# Substitutions in a minibinder against an anti-sigma factor antagonist

The target is an anti-sigma factor antagonist from Micromonosporaceae: MAEFAATISEGPGHIRVALAGDCDLAVRDQLSEALLAAVSRCETVVVDLTAVDFLDSSGLHGLVAAHRAAIARGGRLFVENPTGSVAAVLDLTGVGGLLSRNGQGHDPAGGEDR

The starting design is a 73-residue minibinder: SLEEANAREFMELMRRFFRGAKRQLEENPEFGRRVLEAYRKIYREFVEEGMGPEDAFFKFVDIVLAIKKELSQ

Computed backbone of the complex, before any changes:
């Protein structure tokens, strides 16, 4: 049975944060710290939700705050692979659209701020 | 101004919410009614209390998720 986890992997020009477990009340602080660390290290942060079974408002808030921090630094953060109730919450709240890669190839700046 | 930028951010978050929730709000009128009540309450608090736009939005989301859980039982 999976406990909450945030697993970091690095690629050229991006960091991938794979989240796992039930992300309830405690997730926001741990999630926020992991995401903000990734944002500070790389212009593109990809949050992989494949292994997340549940995401509440605290987790959503952490994701949005990290997205805002990424934008403020001239980077980007987006989520991938939501399923089940996680996809449903992202759809219901509109946060999925906010955090989507759906920018039509609008990648984070490759060394540019514009 | 800062107040204008905060209001813009809050309203953008809310616009995304209502666009995303449109189907669920239409499918369950009781859910829709209670969500609109929550929106009006939170909007008033946001305007009157100087709340940060994200704080206000996620307080609203908390209420919405609680409503949804209650109605799904």
């Amino acid at each position: 049975m999976a406990e909450f986890a945030a697993t970091i992997s690095e690629g050229p020009g991006h960091i991938r944060v794979a989240l796992a477990g039930d992300c309830d009340l405690a997730v926001r602080d741990q999630l926020s710290e992991a995401l903000l660390a990734a944002v500070s290290r790389c212009e593109t942060v990809v949050v992989d939700l494949t292994a997340v079974d549940f995401l509440d408002s605290s987790g959503l808030h952490g994701l949005v705050a990290a997205h805002r921090a990424a934008i403020a630094r001239g980077g980007r953060l987006f989520v991938e692979n939501p399923t089940g109730s996680v996809a449903a919450v992202l759809d219901l709240t509109g946060v999925g659209g906010l955090l989507s890669r759906n920018g039509q190839g609008h990648d984070p700046a490759g060394g540019e701020d514009r | 101004s800062l107040e204008e930028a905060n209001a813009r951010e809050f309203m953008e978050l809310m616009r995304r919410f209502f666009r995303g929730a449109k189907r669920q709000l239409e499918e369950n009128p009781e859910f829709g009614r209670r969500v609109l009540e929550a929106y009006r309450k939170i909007y008033r608090e946001f305007v009157e209390e100087g709340m940060g736009p994200e704080d206000a939005f996620f307080k609203f989301v908390d209420i919405v998720l609680a409503i949804k859980k209650e109605l799904s039982q």

The site spans two largely helical stretches of the target, D56 to R68 and V89 to L98. From binder helix 3, F58 rests against target L60, H61 and V64, while D62 hydrogen-bonds to target S57. From binder helix 1, F17 and A21 meet target L92. Binder E9 and E54 form salt bridges with target R68.

The structures and binding effects described here may be plausible, but all are computed rather than measured. Each mutant is made from, and compared with, the best design so far, called the template.

## F58I and D62K

Together, F58I and D62K are predicted to be strongly deleterious. The mutant has no reliable bound arrangement, so its contacts are unknown. Isoleucine removes the ring that lies against target L60, H61 and V64, and lysine reverses the charge beside target S57. Either could be responsible.

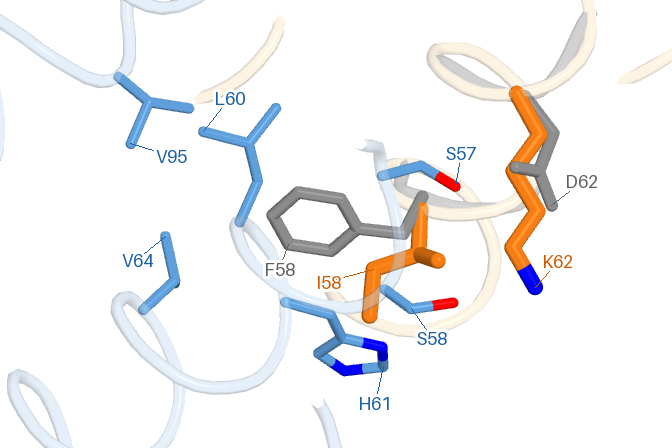
F58I and D62K laid onto the template's pose, with old side chains gray, new ones orange, and target residues including S57, L60, H61 and V64 blue. In every panel, a dashed line is a polar contact in that particular model; only those that persist from model to model count as bonds in the text.

## Q24H

The Q24H mutant is predicted to bind much more tightly and becomes the template. On helix 1, glutamine only grazes target L92, whereas histidine settles against it, probably because a flat ring offers leucine a broader surface. Binder D62 also gains packing with target S57, and binder L65 with target V89.

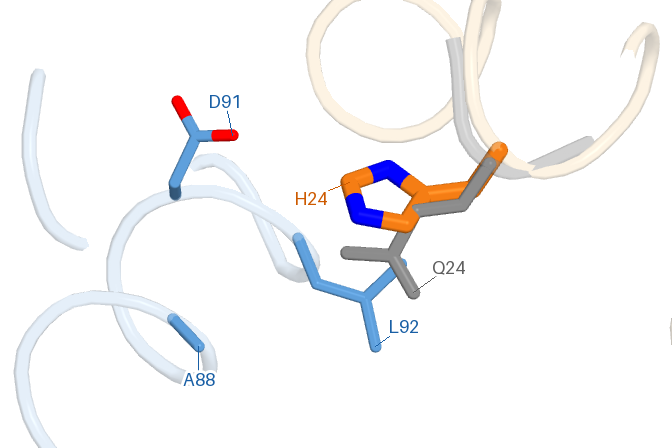
Q24H with target A88, D91 and L92.

## R16T and K68V

Combining R16T with K68V is predicted to weaken binding greatly, and neither is kept. Threonine sits closer to target G94 than arginine does, and binder position 68 remains marginal to target L92. Elsewhere, binder A21 loses its backbone hydrogen bond to target L92, and binder V61 leaves target T93. The pair may shift how the helices are seated.

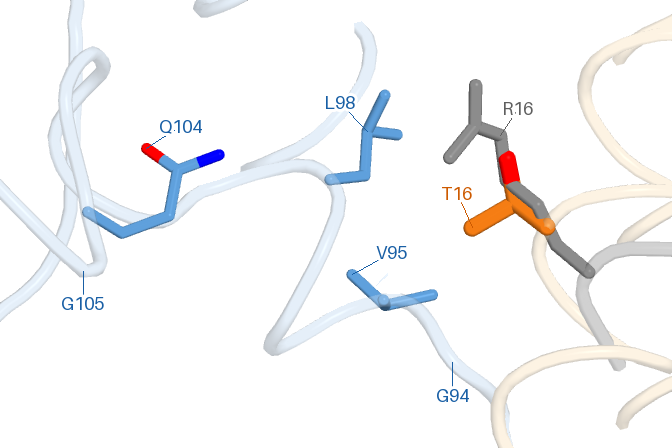
R16T with target G94, V95 and L98.

## F17L and G32A

F17L with G32A is predicted to be beneficial, and both enter the template. Leucine preserves phenylalanine's contact with target T93. Binder R16 gains packing against target G94, while binder F31 loses target L92. Position 32 has no lasting target contact, though alanine may stabilize helix 2 better than glycine. The two contributions cannot be separated.

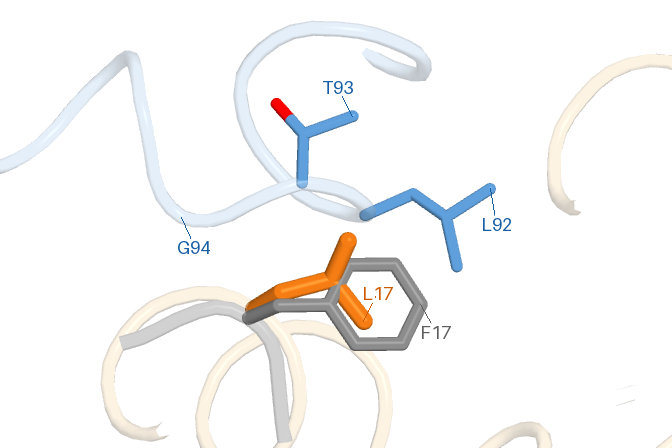
F17L with target L92, T93 and G94.

## L17H and D62K

A large loss of affinity is predicted for L17H with D62K, so the template stands. The mutant cannot be placed reliably on the target. Histidine brings a polar ring to where leucine meets target T93, and lysine may disrupt the hydrogen bond to target S57. D62K is suspect, having appeared in two poor mutants, but neither isolates it.

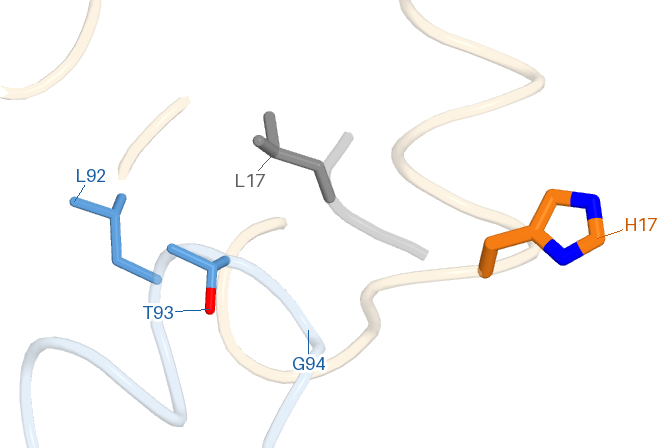
L17H laid onto the template's pose, with target L92, T93 and G94.

## G20S and E54L

The mutant carrying G20S and E54L is predicted to bind more tightly and becomes the template. Binder position 54 gives up its salt bridge to target R68, but leucine lies across target H61, V64, A65 and R68, and binder F58 now reaches target V95. Serine, like glycine, only skims the target, and binder A21 loses its backbone hydrogen bond. Burying nonpolar surface plausibly outweighs these losses, although G20S may contribute too.

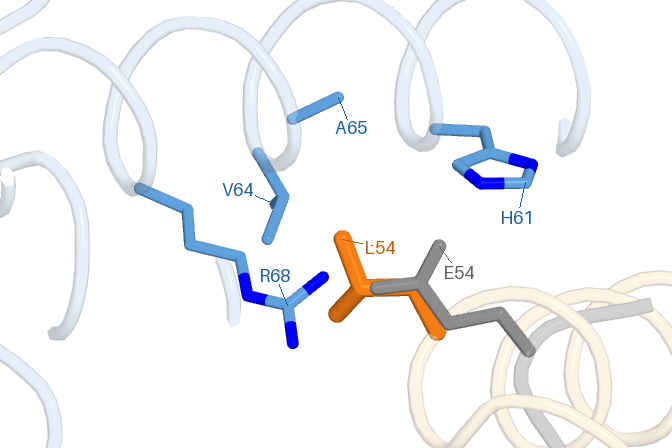
E54L with target H61, V64, A65 and R68.

## D62E

D62E is predicted to be neutral and is not adopted. The longer acid loses the hydrogen bond and most of the contact with target S57. A new backbone hydrogen bond between binder F58 and that serine may compensate.

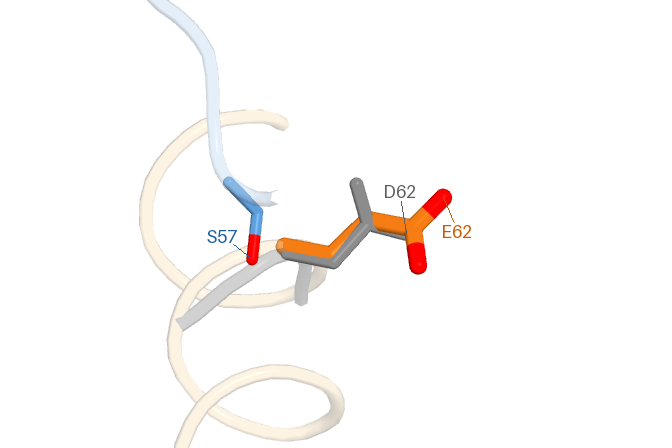
D62E with target S57.

## E9K

The E9K mutant is predicted to bind more weakly, so glutamate stays. Its salt bridge to target R68 gives way to neighbouring positive charges, which probably repel. Binder F58 also loses contact with target V95.

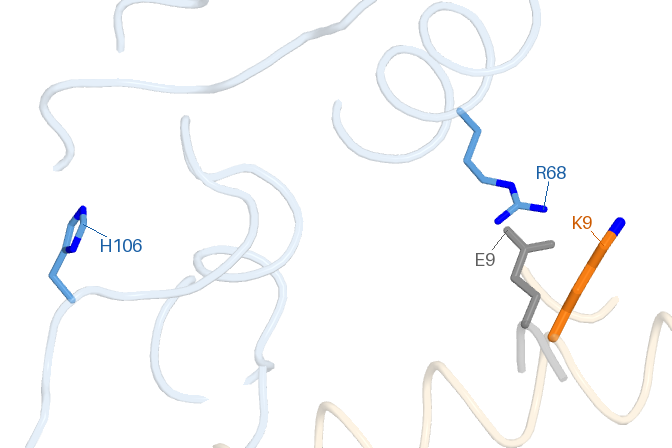
E9K with target R68 and H106.

## S20P

S20P is predicted to be strongly deleterious and is discarded. Proline meets target G94 more closely than serine does, and binder F31 and V64 gain contact with target L92. However, binder L54 loses target V64, and binder L65 loses target D56. Proline cannot donate a backbone hydrogen bond, so it may distort helix 1 and disturb the wider fit.

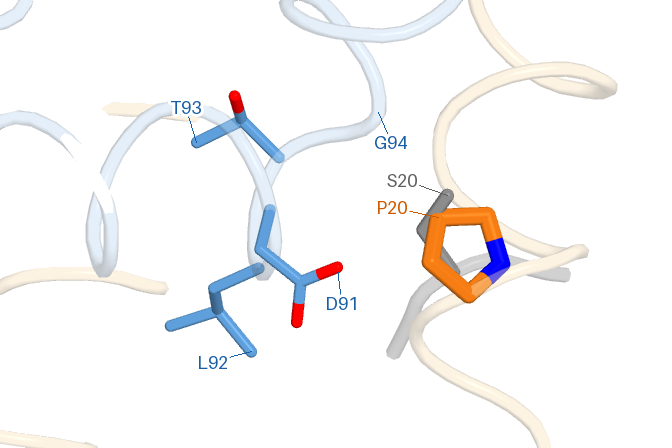
S20P with target D91, L92, T93 and G94.

## L54K

With L54K, the design is predicted to bind far more weakly, and leucine is retained. No dependable complex emerges. Lysine would replace leucine's nonpolar contact across target H61, V64 and A65 with a positive charge near target R68. Repulsion could explain why this position accommodates glutamate more readily than lysine.

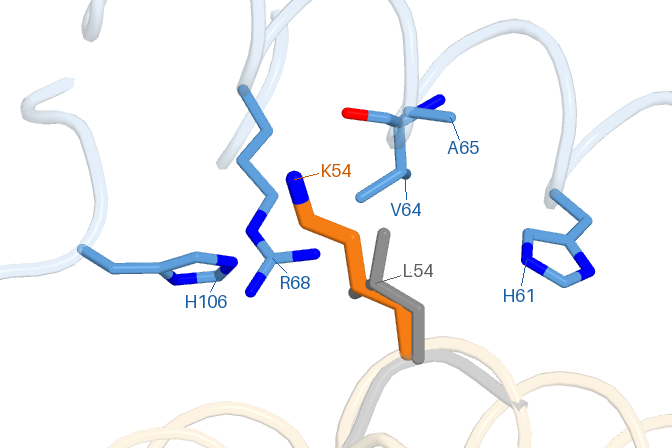
L54K laid onto the template's pose, with target H61, V64, A65 and R68.

## L13H and R16H

The pair L13H and R16H is predicted to be deleterious and is dropped. Binder position 13 touches the target only lightly with either side chain. Binder R16 lies against target G94 and L98, whereas histidine merely brushes G94. Lost reach may matter, but so may replacing a helix-friendly leucine with a polar ring.

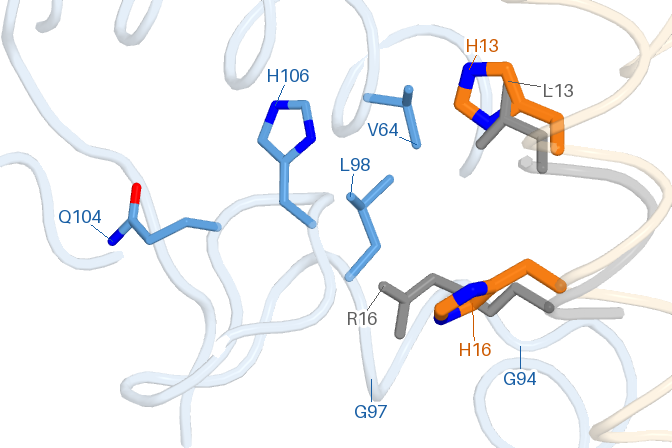
R16H and L13H with target V64, G94 and L98.

## R23K

R23K leaves predicted binding about the same, and the template is unchanged. Neither side chain makes sustained contact with the target, and the substitution preserves the positive charge on helix 1.

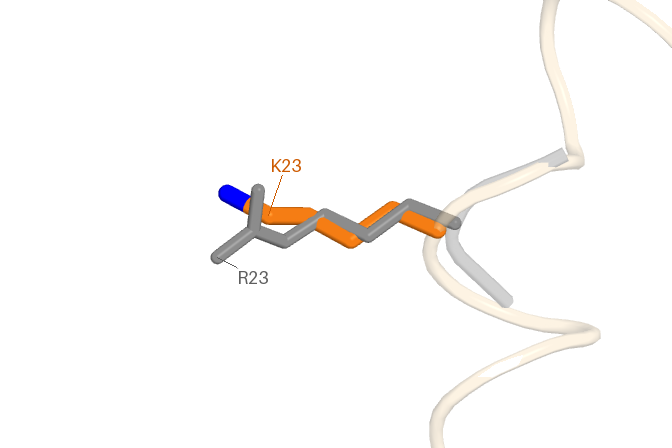
R23K, with no target residue near enough to draw.

## L65Q

Predicted affinity falls sharply with L65Q, which is not kept. Leucine contacts target D56 and V89, while glutamine retains only V89. Binder V61 and D62 both lose packing against target S57, although binder D55 gains a hydrogen bond to target H61. A polar amide is probably costly to bury beside valine.

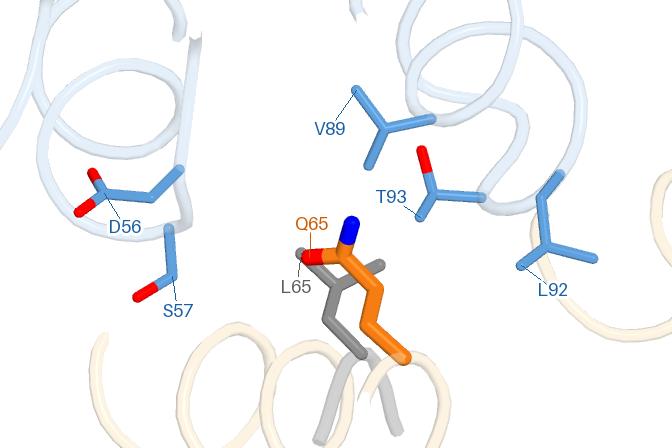
L65Q with target D56, S57 and V89.

## D62N

The substitution D62N is predicted to be neutral, so aspartate remains. Asparagine is similar in shape and keeps both the hydrogen bond and the packing with target S57. This suggests that a negative charge is dispensable here.

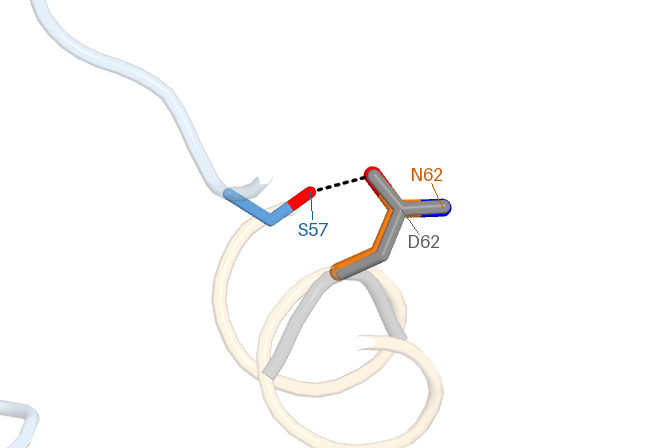
D62N with target S57.

## A38K and D62E

Little change in binding is predicted for A38K with D62E, and neither is carried forward. Position 38, on helix 2, has no persistent target contact before or after. As with D62E alone, glutamate loosens its hold on target S57 while binder F58 gains a backbone hydrogen bond there. Binder L65 loses target D56 without evident cost.

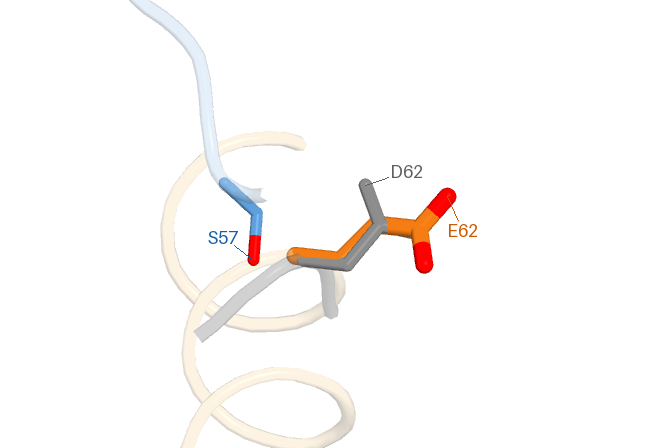
D62E with target S57.

## F58H

F58H is predicted to be highly deleterious, and phenylalanine stays. The mutant yields no trustworthy binding geometry. Phenylalanine covers target L60, H61, V64 and V95, and this mostly nonpolar patch probably suits the smaller, more polar histidine ring poorly.

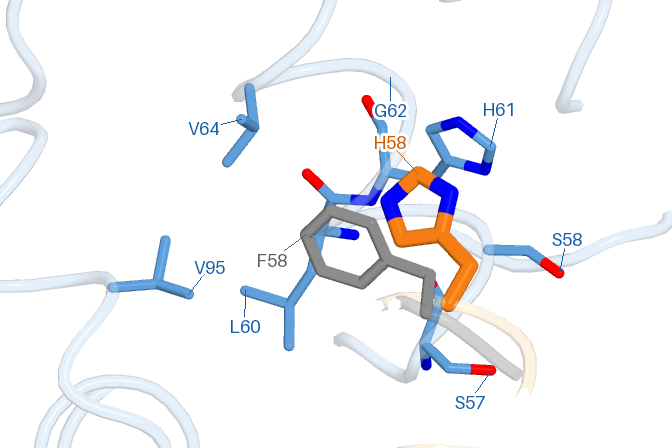
F58H laid onto the template's pose, with target L60, H61, V64 and V95.

## The final design: F17L, G20S, Q24H, G32A and E54L

The best design overall carries these five substitutions: SLEEANAREFMELMRRLFRSAKRHLEENPEFARRVLEAYRKIYREFVEEGMGPLDAFFKFVDIVLAIKKELSQ

It is predicted to bind much more tightly than the starting design, and its interface is modelled with confidence.

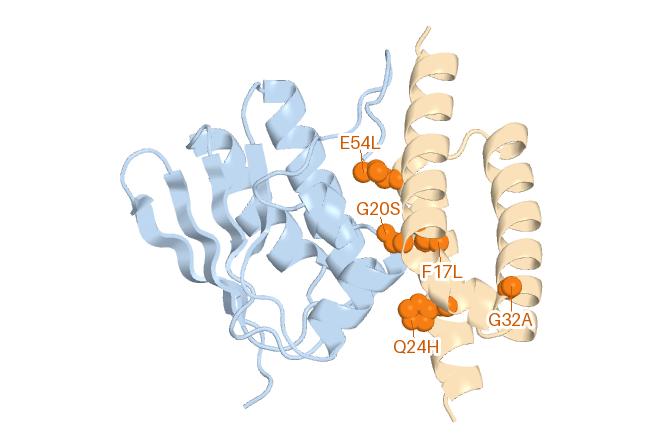
The final complex, with the target pale blue, the binder pale orange, and side chains that differ from the start as orange spheres.

## What this target wants from a binder

The predictions favor a nonpolar face on binder helix 3. It places leucine at 54 across target H61, V64, A65 and R68, phenylalanine at 58 on the patch around target L60 and V95, and leucine at 65 beside target V89. Binder V61, never varied, bridges target S57 and T93. At binder position 62, beside target S57, aspartate, asparagine and glutamate serve about equally.

On helix 1, they favor glutamate at 9 opposite target R68 and histidine at 24 against target L92. Arginine at 16, reaching target G94 and L98, and leucine at 17, on target T93, also appear suitable, though that evidence comes from paired substitutions.

The predictions argue against positive charge near target R68, polar replacements at binder positions 58 and 65, and proline at binder position 20. Less certainly, they also disfavor lysine at binder position 62.